Varying a nanobody against ribosomal protein uL24

The target was bacterial uL24, a protein of the large ribosomal subunit, with this sequence: MGARLKRNDKVVVLRGRDRGATGDVLRVLEGGRVIVSGVNLVKRHQSGQRFTESGIIEREAPIDASNVMLVDPKTDKPTRVRSGRDKDDKRVRIAAKSGSVLD

The starting binder was a nanobody (VHH): EVQLVESGGGLVQPGGSLRLSCAASGFSLSGHFMSWVRQAPGKGLEWIGRINAFGETDYNPSLKSLVTISRDNSKNTLYLQMNSLRAEDTATYYCARQYNAYFIFEYWGQGTTVTVSS

Folding the sequences together gives this model.
């Protein structure tokens, strides 16, 4: 159903509390989920350090890949992605509007 | 280097209107949450509102009827329109770049001062 997201793709969040946030894909997970830098941060207070000034750890939690869209590095605008082939007949991802090869 | 430079402050009469500008350099406004924040003399910081990468705005409920945030991506400039100004709106006004949707302000301008007085 179209090209998959890859590590280091720049994406923008389409829905939810993080709508409009941007970041790089850090990991692609099974089940159509991704981890995106600076998106869906979860705060944790470290055990045993309740009385120190530090101890809150923020880490990205997975989000559904359907909630993000690739940002075309050429135009810096969100784009849908289609499959295509390069001159060596290798499968590549192509920005739907600009025609830019994303790989 | 990221820089934010506010302008457009000054003296305005009660009931008046004013538009503040924030010129950004070193990054594109269109990809970021950008906020306006103010500080009245002797008071703490008060968040006014923000605009996200889609151009959608979100405002402090107490100020929502008085302010409008917009931007011009071709000029890389953020705006704050203020209407029906009162003496209590006297403050230094800052623009700031947010870390995505979180209220963590990575970069600040130097501020522009608005004085509302007869």
């Amino acid at each position: 159903m179209g090209a998959r997201l890859k590590r280091n793709d720049k994406v923008v969040v389409l829905r939810g509390r993080d709508r409009g946030a941007t970041g790089d894909v850090l990991r692609v997970l099974e089940g159509g989920r991704v981890i995106v830098s600076g998106v869906n941060l979860v705060k944790r207070h470290q055990s045993g350090q309740r009385f120190t000034e530090s101890g809150i750890i923020e880490r990205e939690a997975p989000i559904d890949a359907s909630n993000v869209m690739l940002v075309d590095p050429k135009t810096d605008k969100p784009t849908r992605v289609r499959s295509g082939r390069d001159k060596d007949d290798k499968r590549v991802r192509i920005a739907a509007k600009s025609g830019s090869v994303l790989d | 280097e990221v820089q934010l430079v506010e302008s457009g402050g000054g003296l305005v009469q009660p009931g008046g209107s004013l538009r503040l500008s924030c010129a950004a350099s070193g990054f594109s406004l269109s990809g970021h949450f950008m906020s306006w924040v103010r500080q009245a003399p002797g008071k703490g910081l008060e968040w006014i509102g923000r605009i996200n990468a889609f151009g959608e705005t979100d405002y402090n409920p107490s100020l929502k009827s008085l302010v409008t945030i917009s931007r011009d991506n071709s000029k890389n400039t953020l705006y704050l329109q203020m209407n029906s100004l009162r003496a209590e709106d006297t403050a230094t006004y800052y623009c700031a770049r947010q870390y995505n949707a979180y209220f963590i302000f990575e970069y600040w301008g130097q501020g522009t001062t608005v004085t509302v007085s007869s």

The site centred on target residues R19, G20, A21 and T22, where a loop runs into a strand, with V12, G38 and L41 nearby. The binder reached it with all three binding loops: G31 and F33 in CDR1, A53, F54 and E56 in CDR2, and Y99, N100 and Y102 in CDR3. Numbering is sequential along each chain and follows no antibody scheme. All structures and binding outcomes here were computed, and none was measured.

Round 1 tried F33->Q, which ranked far lower than the starting design. The binder's F33 had rested against target G20 and A21, and with glutamine the complex could not be modelled reliably. Such small target residues leave their backbone exposed, probably suiting a flat, nonpolar ring better than a flexible amide. The start remained the parent sequence, the best so far and the basis for the next round.

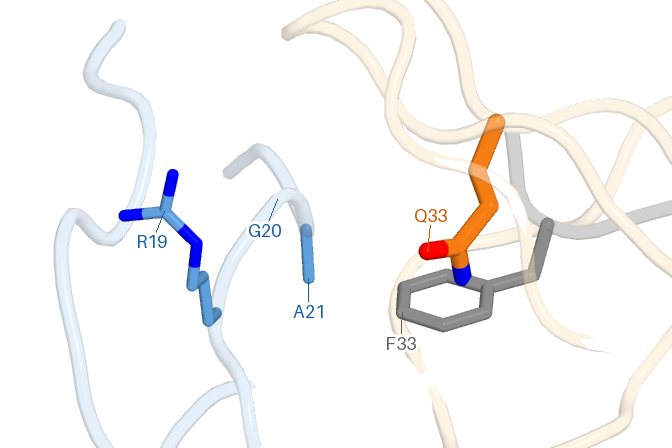
F33->Q beside target R19, G20 and A21, with the old side chain in gray, the new one in orange and target residues in blue. Dashes in these pictures mark polar contacts in a single prediction; a bond that most other predictions lack is treated as absent in the text.

In round 2, F33->R + N52->T was far inferior by the score. The binder's N52 had only grazed target R19 and G20, and the variant's placement was uncertain. Trading the F33 ring for a charge is a plausible cause, though the two replacements cannot be separated.

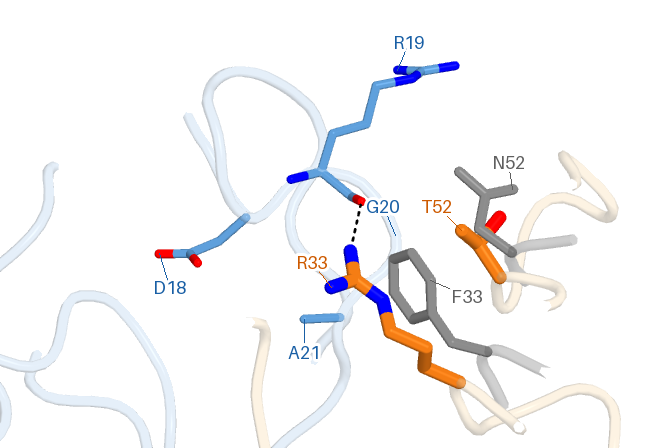
F33->R + N52->T beside target D18, R19, G20 and A21.

Round 3 brought Y99->F + Y102->N in CDR3 and ranked lower. In the parent sequence, Y99 touched target G38, while Y102 lay against target L41 and hydrogen-bonded to the backbone of N40 and L41. No dependable structure emerged, but asparagine may be too short to do the work of Y102.

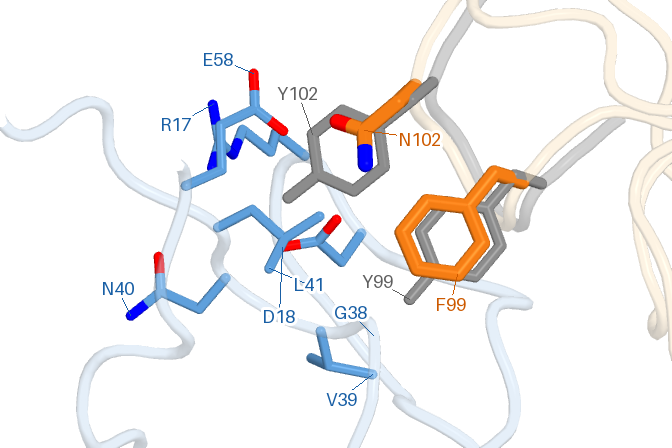
Y99->F + Y102->N near target G38, V39, N40 and L41.

G31->L, in round 4, ranked far higher. The binder's backbone hydrogen bond to target T22 survived, and the new side chain settled against T22 and D76. Glycine has no side chain to offer, so leucine probably filled vacant space, and it may also have stiffened CDR1. This variant became the parent sequence.

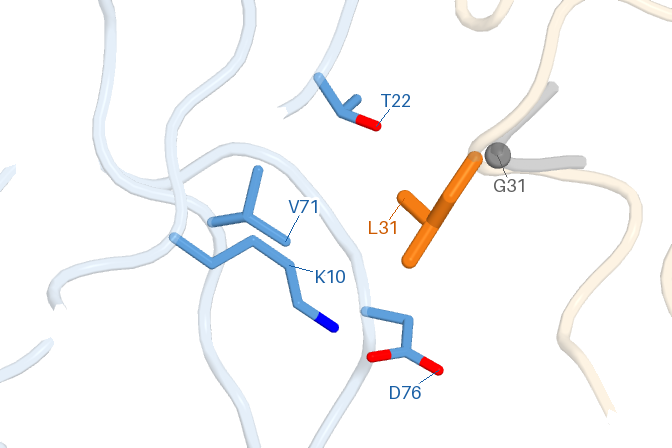
G31->L among target K10, T22, V71 and D76.

Round 5 combined S28->F + Y99->E and was far inferior by the score. In the parent sequence, S28 met target D76, and Y99 met target G38 and L41. The variant had no trustworthy placement. Glutamate may be a poor neighbour for that uncharged patch, or phenylalanine may have crowded D76.

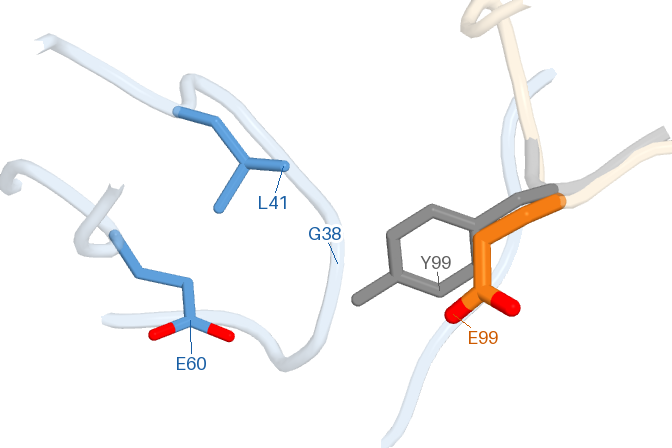
Y99->E near target G38, L41 and E60.

With S30->N + F33->T, round 6 ranked far lower. S30 had hardly reached target D76, whereas N30 hydrogen-bonded to its backbone, and binder Y99 gained a bond to the backbone of target G38. However, T33 only brushed target G20, where F33 had covered G20 and A21. The added hydrogen bonds apparently could not make up for the missing ring.

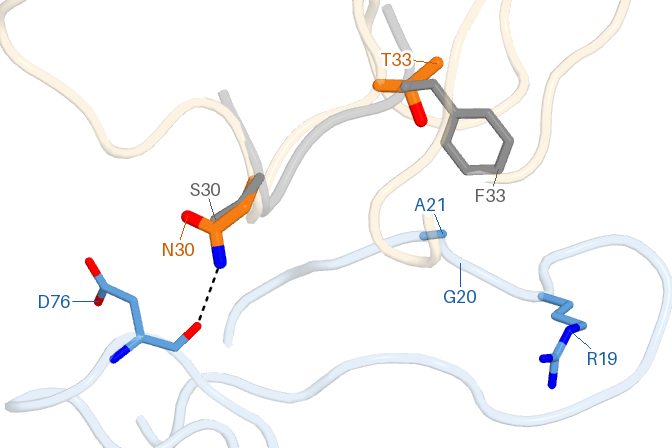
S30->N + F33->T with target R19, G20, A21 and D76.

Round 7, N52->Y + N100->G, also ranked far below the parent sequence. There, N52 sat against target G20, while N100 contacted target A21 and hydrogen-bonded to the backbone of T22 and G38. The new arrangement was unclear, but glycine cannot supply those side-chain bonds, and tyrosine may be too large for position 52.

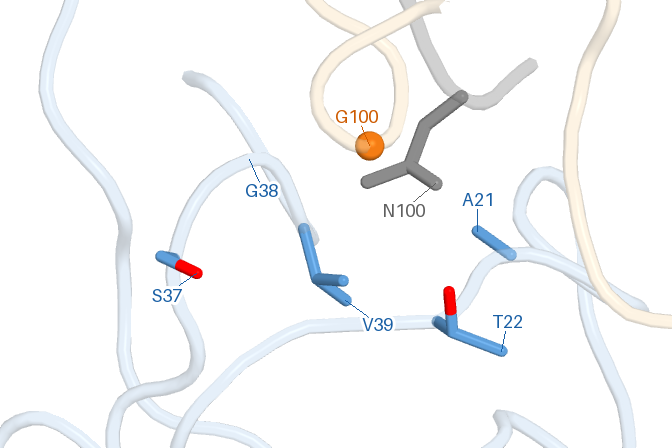
N100->G near target A21, T22 and G38.

The round 8 pair, F33->H + E56->W, was far inferior by the score. It put a smaller, more polar ring in the position facing target G20 and A21, and removed the glutamate that formed a salt bridge with target R19. Either could have mattered, and there was no reliable complex to inspect.

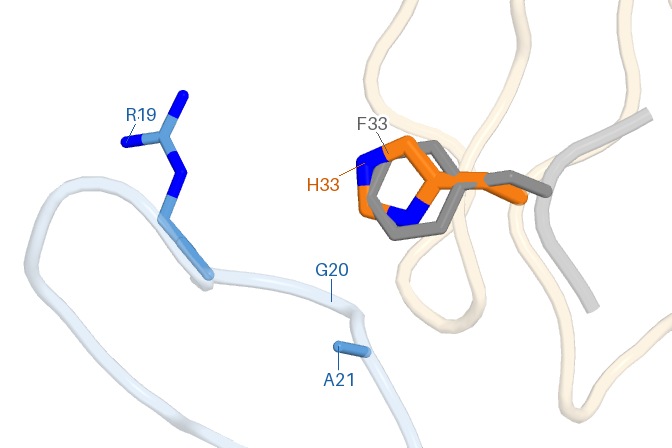
F33->H beside target R19, G20 and A21.

In round 9, F54->D + Y102->I ranked far lower. The binder's F54 had nestled among target V12, V13, L14, R19 and G20, while Y102 touched target L41 and bonded to its backbone. The variant could not be placed with confidence. Burying aspartate against a largely hydrophobic patch is probably costly, and isoleucine lacks tyrosine's hydrogen-bonding hydroxyl.

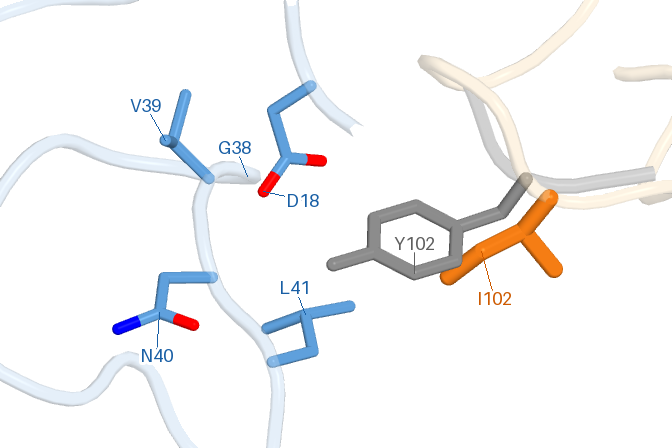
Y102->I near target G38, N40 and L41, with the variant laid onto the parent sequence's pose.

Round 10 tried Y99->F + N100->K, which was superior by the score. F99 only skimmed target G38 and L41, where tyrosine had made fuller contact. K100 kept the hydrogen bond to the backbone of target T22, lost the A21 contact, and leaned on G38 without bonding to it. Elsewhere, binder A53 gained a backbone-to-backbone hydrogen bond with target G20. A small shift in seating may explain the gain, though the contacts do not settle it. Both replacements were carried forward.

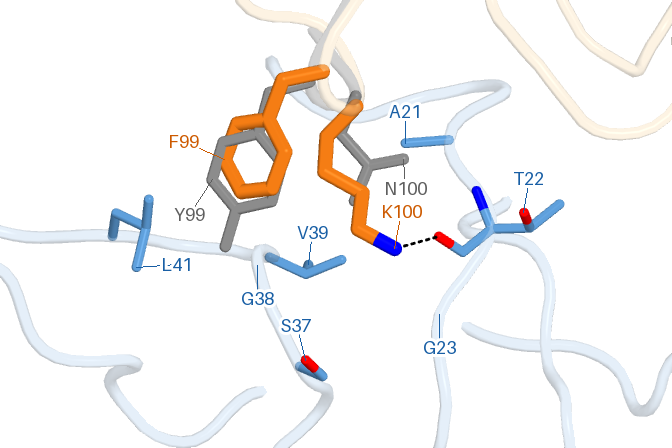
Y99->F + N100->K with target A21, T22, G38 and L41.

F33->Y + N52->S, in round 11, ranked far lower than the new parent sequence. Both original residues had contacted target G20, with F33 also covering A21, and the variant gave no credible pose. Even an added hydroxyl may be unwelcome at position 33, although shortening N52 could also be responsible.

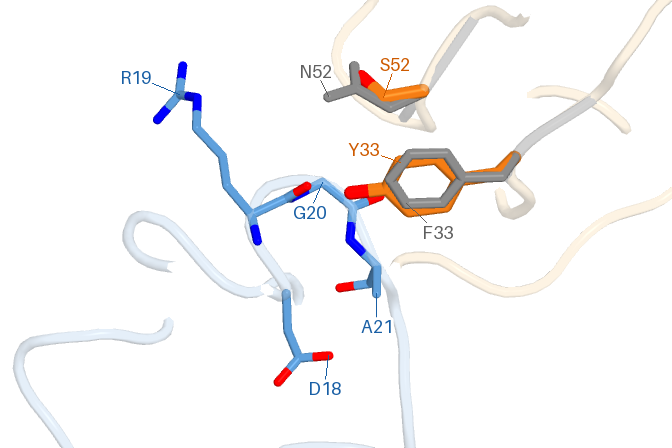
F33->Y + N52->S near target R19, G20 and A21, with the variant laid onto the parent sequence's pose.

Round 12 paired L31->I + F54->Y and proved far inferior by the score. L31 had been touching target K10, T22 and D76, and F54 the patch around target V12 and L14. With the variant's position uncertain, the explanation is tentative: isoleucine branches closer to the backbone and may fit differently, while tyrosine brings a polar group to a greasy surface.

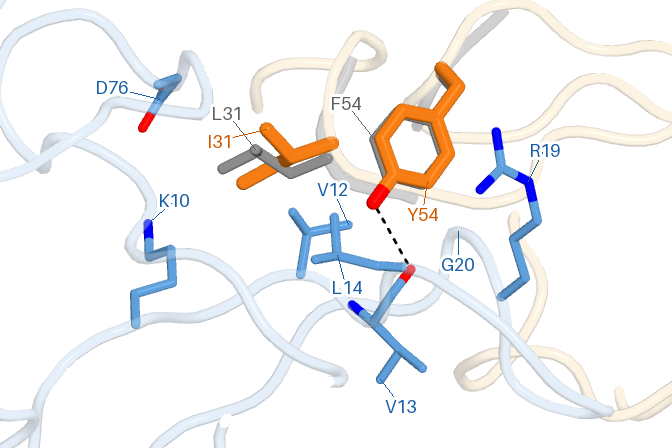
L31->I + F54->Y with target K10, V12, L14, G20 and D76.

In round 13, F54->L + A101->V ranked higher. L54 retained the contacts with target V12, R19 and G20 but gave up V13 and L14. A101 had scarcely reached target R17, D18 and A21, whereas V101 rested against D18. Binder K100 also picked up target A21, while Y102 lost its hydrogen bond to the backbone of target L41. A closer fit in the middle of CDR3 may have outweighed the losses, but neither replacement was tested alone. Both entered the parent sequence.

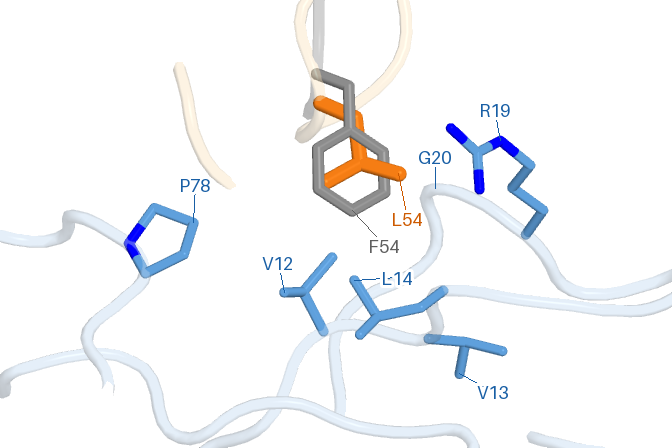
F54->L near target V12, V13, L14, R19 and G20.

Round 14 made the single replacement K100->N and ranked about level with the parent sequence. Like lysine, asparagine touched target A21 and bonded to the backbone of T22, and it added a bond to that of G38. Binder F99 gained contact with target G38 and L41, and Y102 recovered its bond to L41, but L31 no longer lay against target T22. The trades appear to have balanced, and K100 stayed.

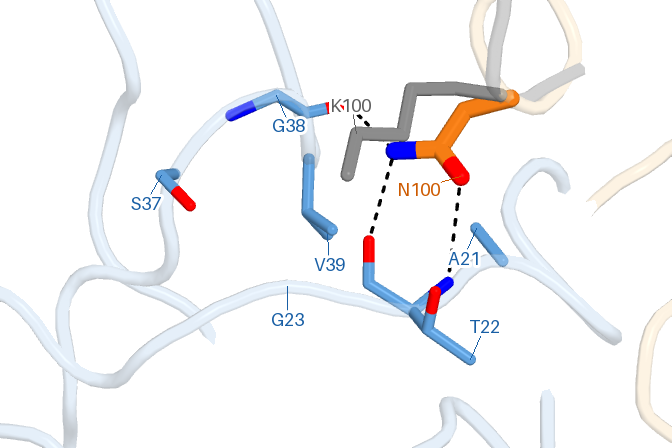
K100->N near target A21, T22 and G38.

L54->Y + E56->W, in round 15, was far inferior by the score. L54 had contacted target V12, R19 and G20, and E56 had paired with the charge of R19. No convincing complex was predicted. Each new residue had already appeared in a much lower-ranking pair, which casts suspicion on both without isolating either.

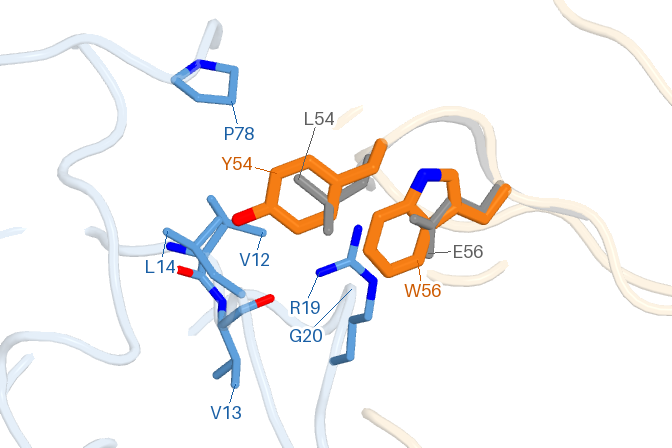
L54->Y + E56->W near target V12, L14, R19 and G20, with the variant laid onto the parent sequence's pose.

Round 16 tried S30->I + L54->P and ranked far lower. S30 had made only glancing contact with target D76, while L54 sat against target V12, R19 and G20. The variant's placement was unresolved. Proline restricts the backbone and may have distorted CDR2, though isoleucine could have contributed.

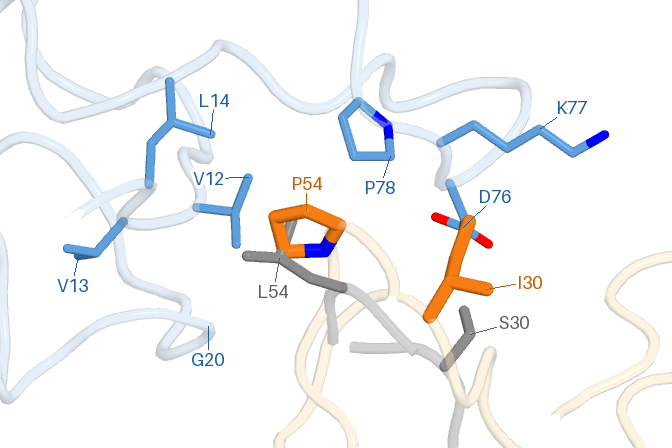
S30->I + L54->P with target V12, L14, G20 and D76.

The best design overall came from round 13 and ranked far higher than the start, with a confidently predicted interface. It carried G31->L + F54->L + Y99->F + N100->K + A101->V: EVQLVESGGGLVQPGGSLRLSCAASGFSLSLHFMSWVRQAPGKGLEWIGRINALGETDYNPSLKSLVTISRDNSKNTLYLQMNSLRAEDTATYYCARQFKVYFIFEYWGQGTTVTVSS

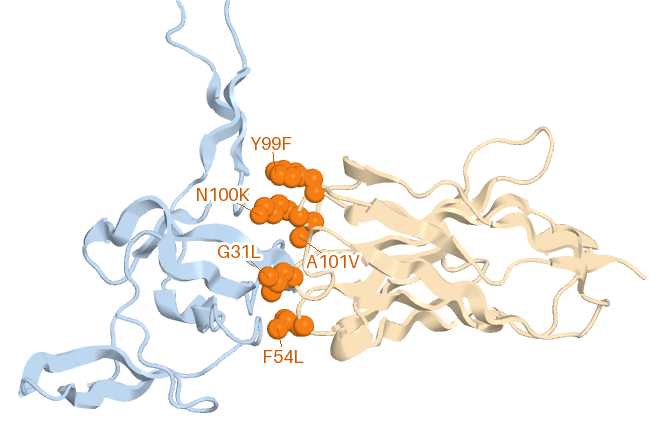
The whole final complex, with the target in pale blue, the binder in pale orange and side chains that differ from the start as orange spheres.

Against this target, the predictions favored a binder that covered the stretch from D18 to T22 and hydrogen-bonded to its backbone. The clearest evidence came from single replacements in CDR1: leucine at binder position 31, reaching target T22 and D76, and phenylalanine at 33, lying over target G20 and A21. In CDR2, the favored designs had leucine or phenylalanine at 54 beside target V12, kept N52 and A53 against target G20, and retained E56 opposite target R19. In CDR3, either lysine or asparagine at 100 supplied the bond to target T22, with V101 against target D18, Y102 against target L41 and an aromatic residue at 99.

The predictions disfavored every variant that gave up the binder's F33. On the weaker evidence of paired replacements, they also argued against polar residues or proline at 54, tryptophan at 56, glutamate at 99, glycine at 100 and losing the tyrosine at 102.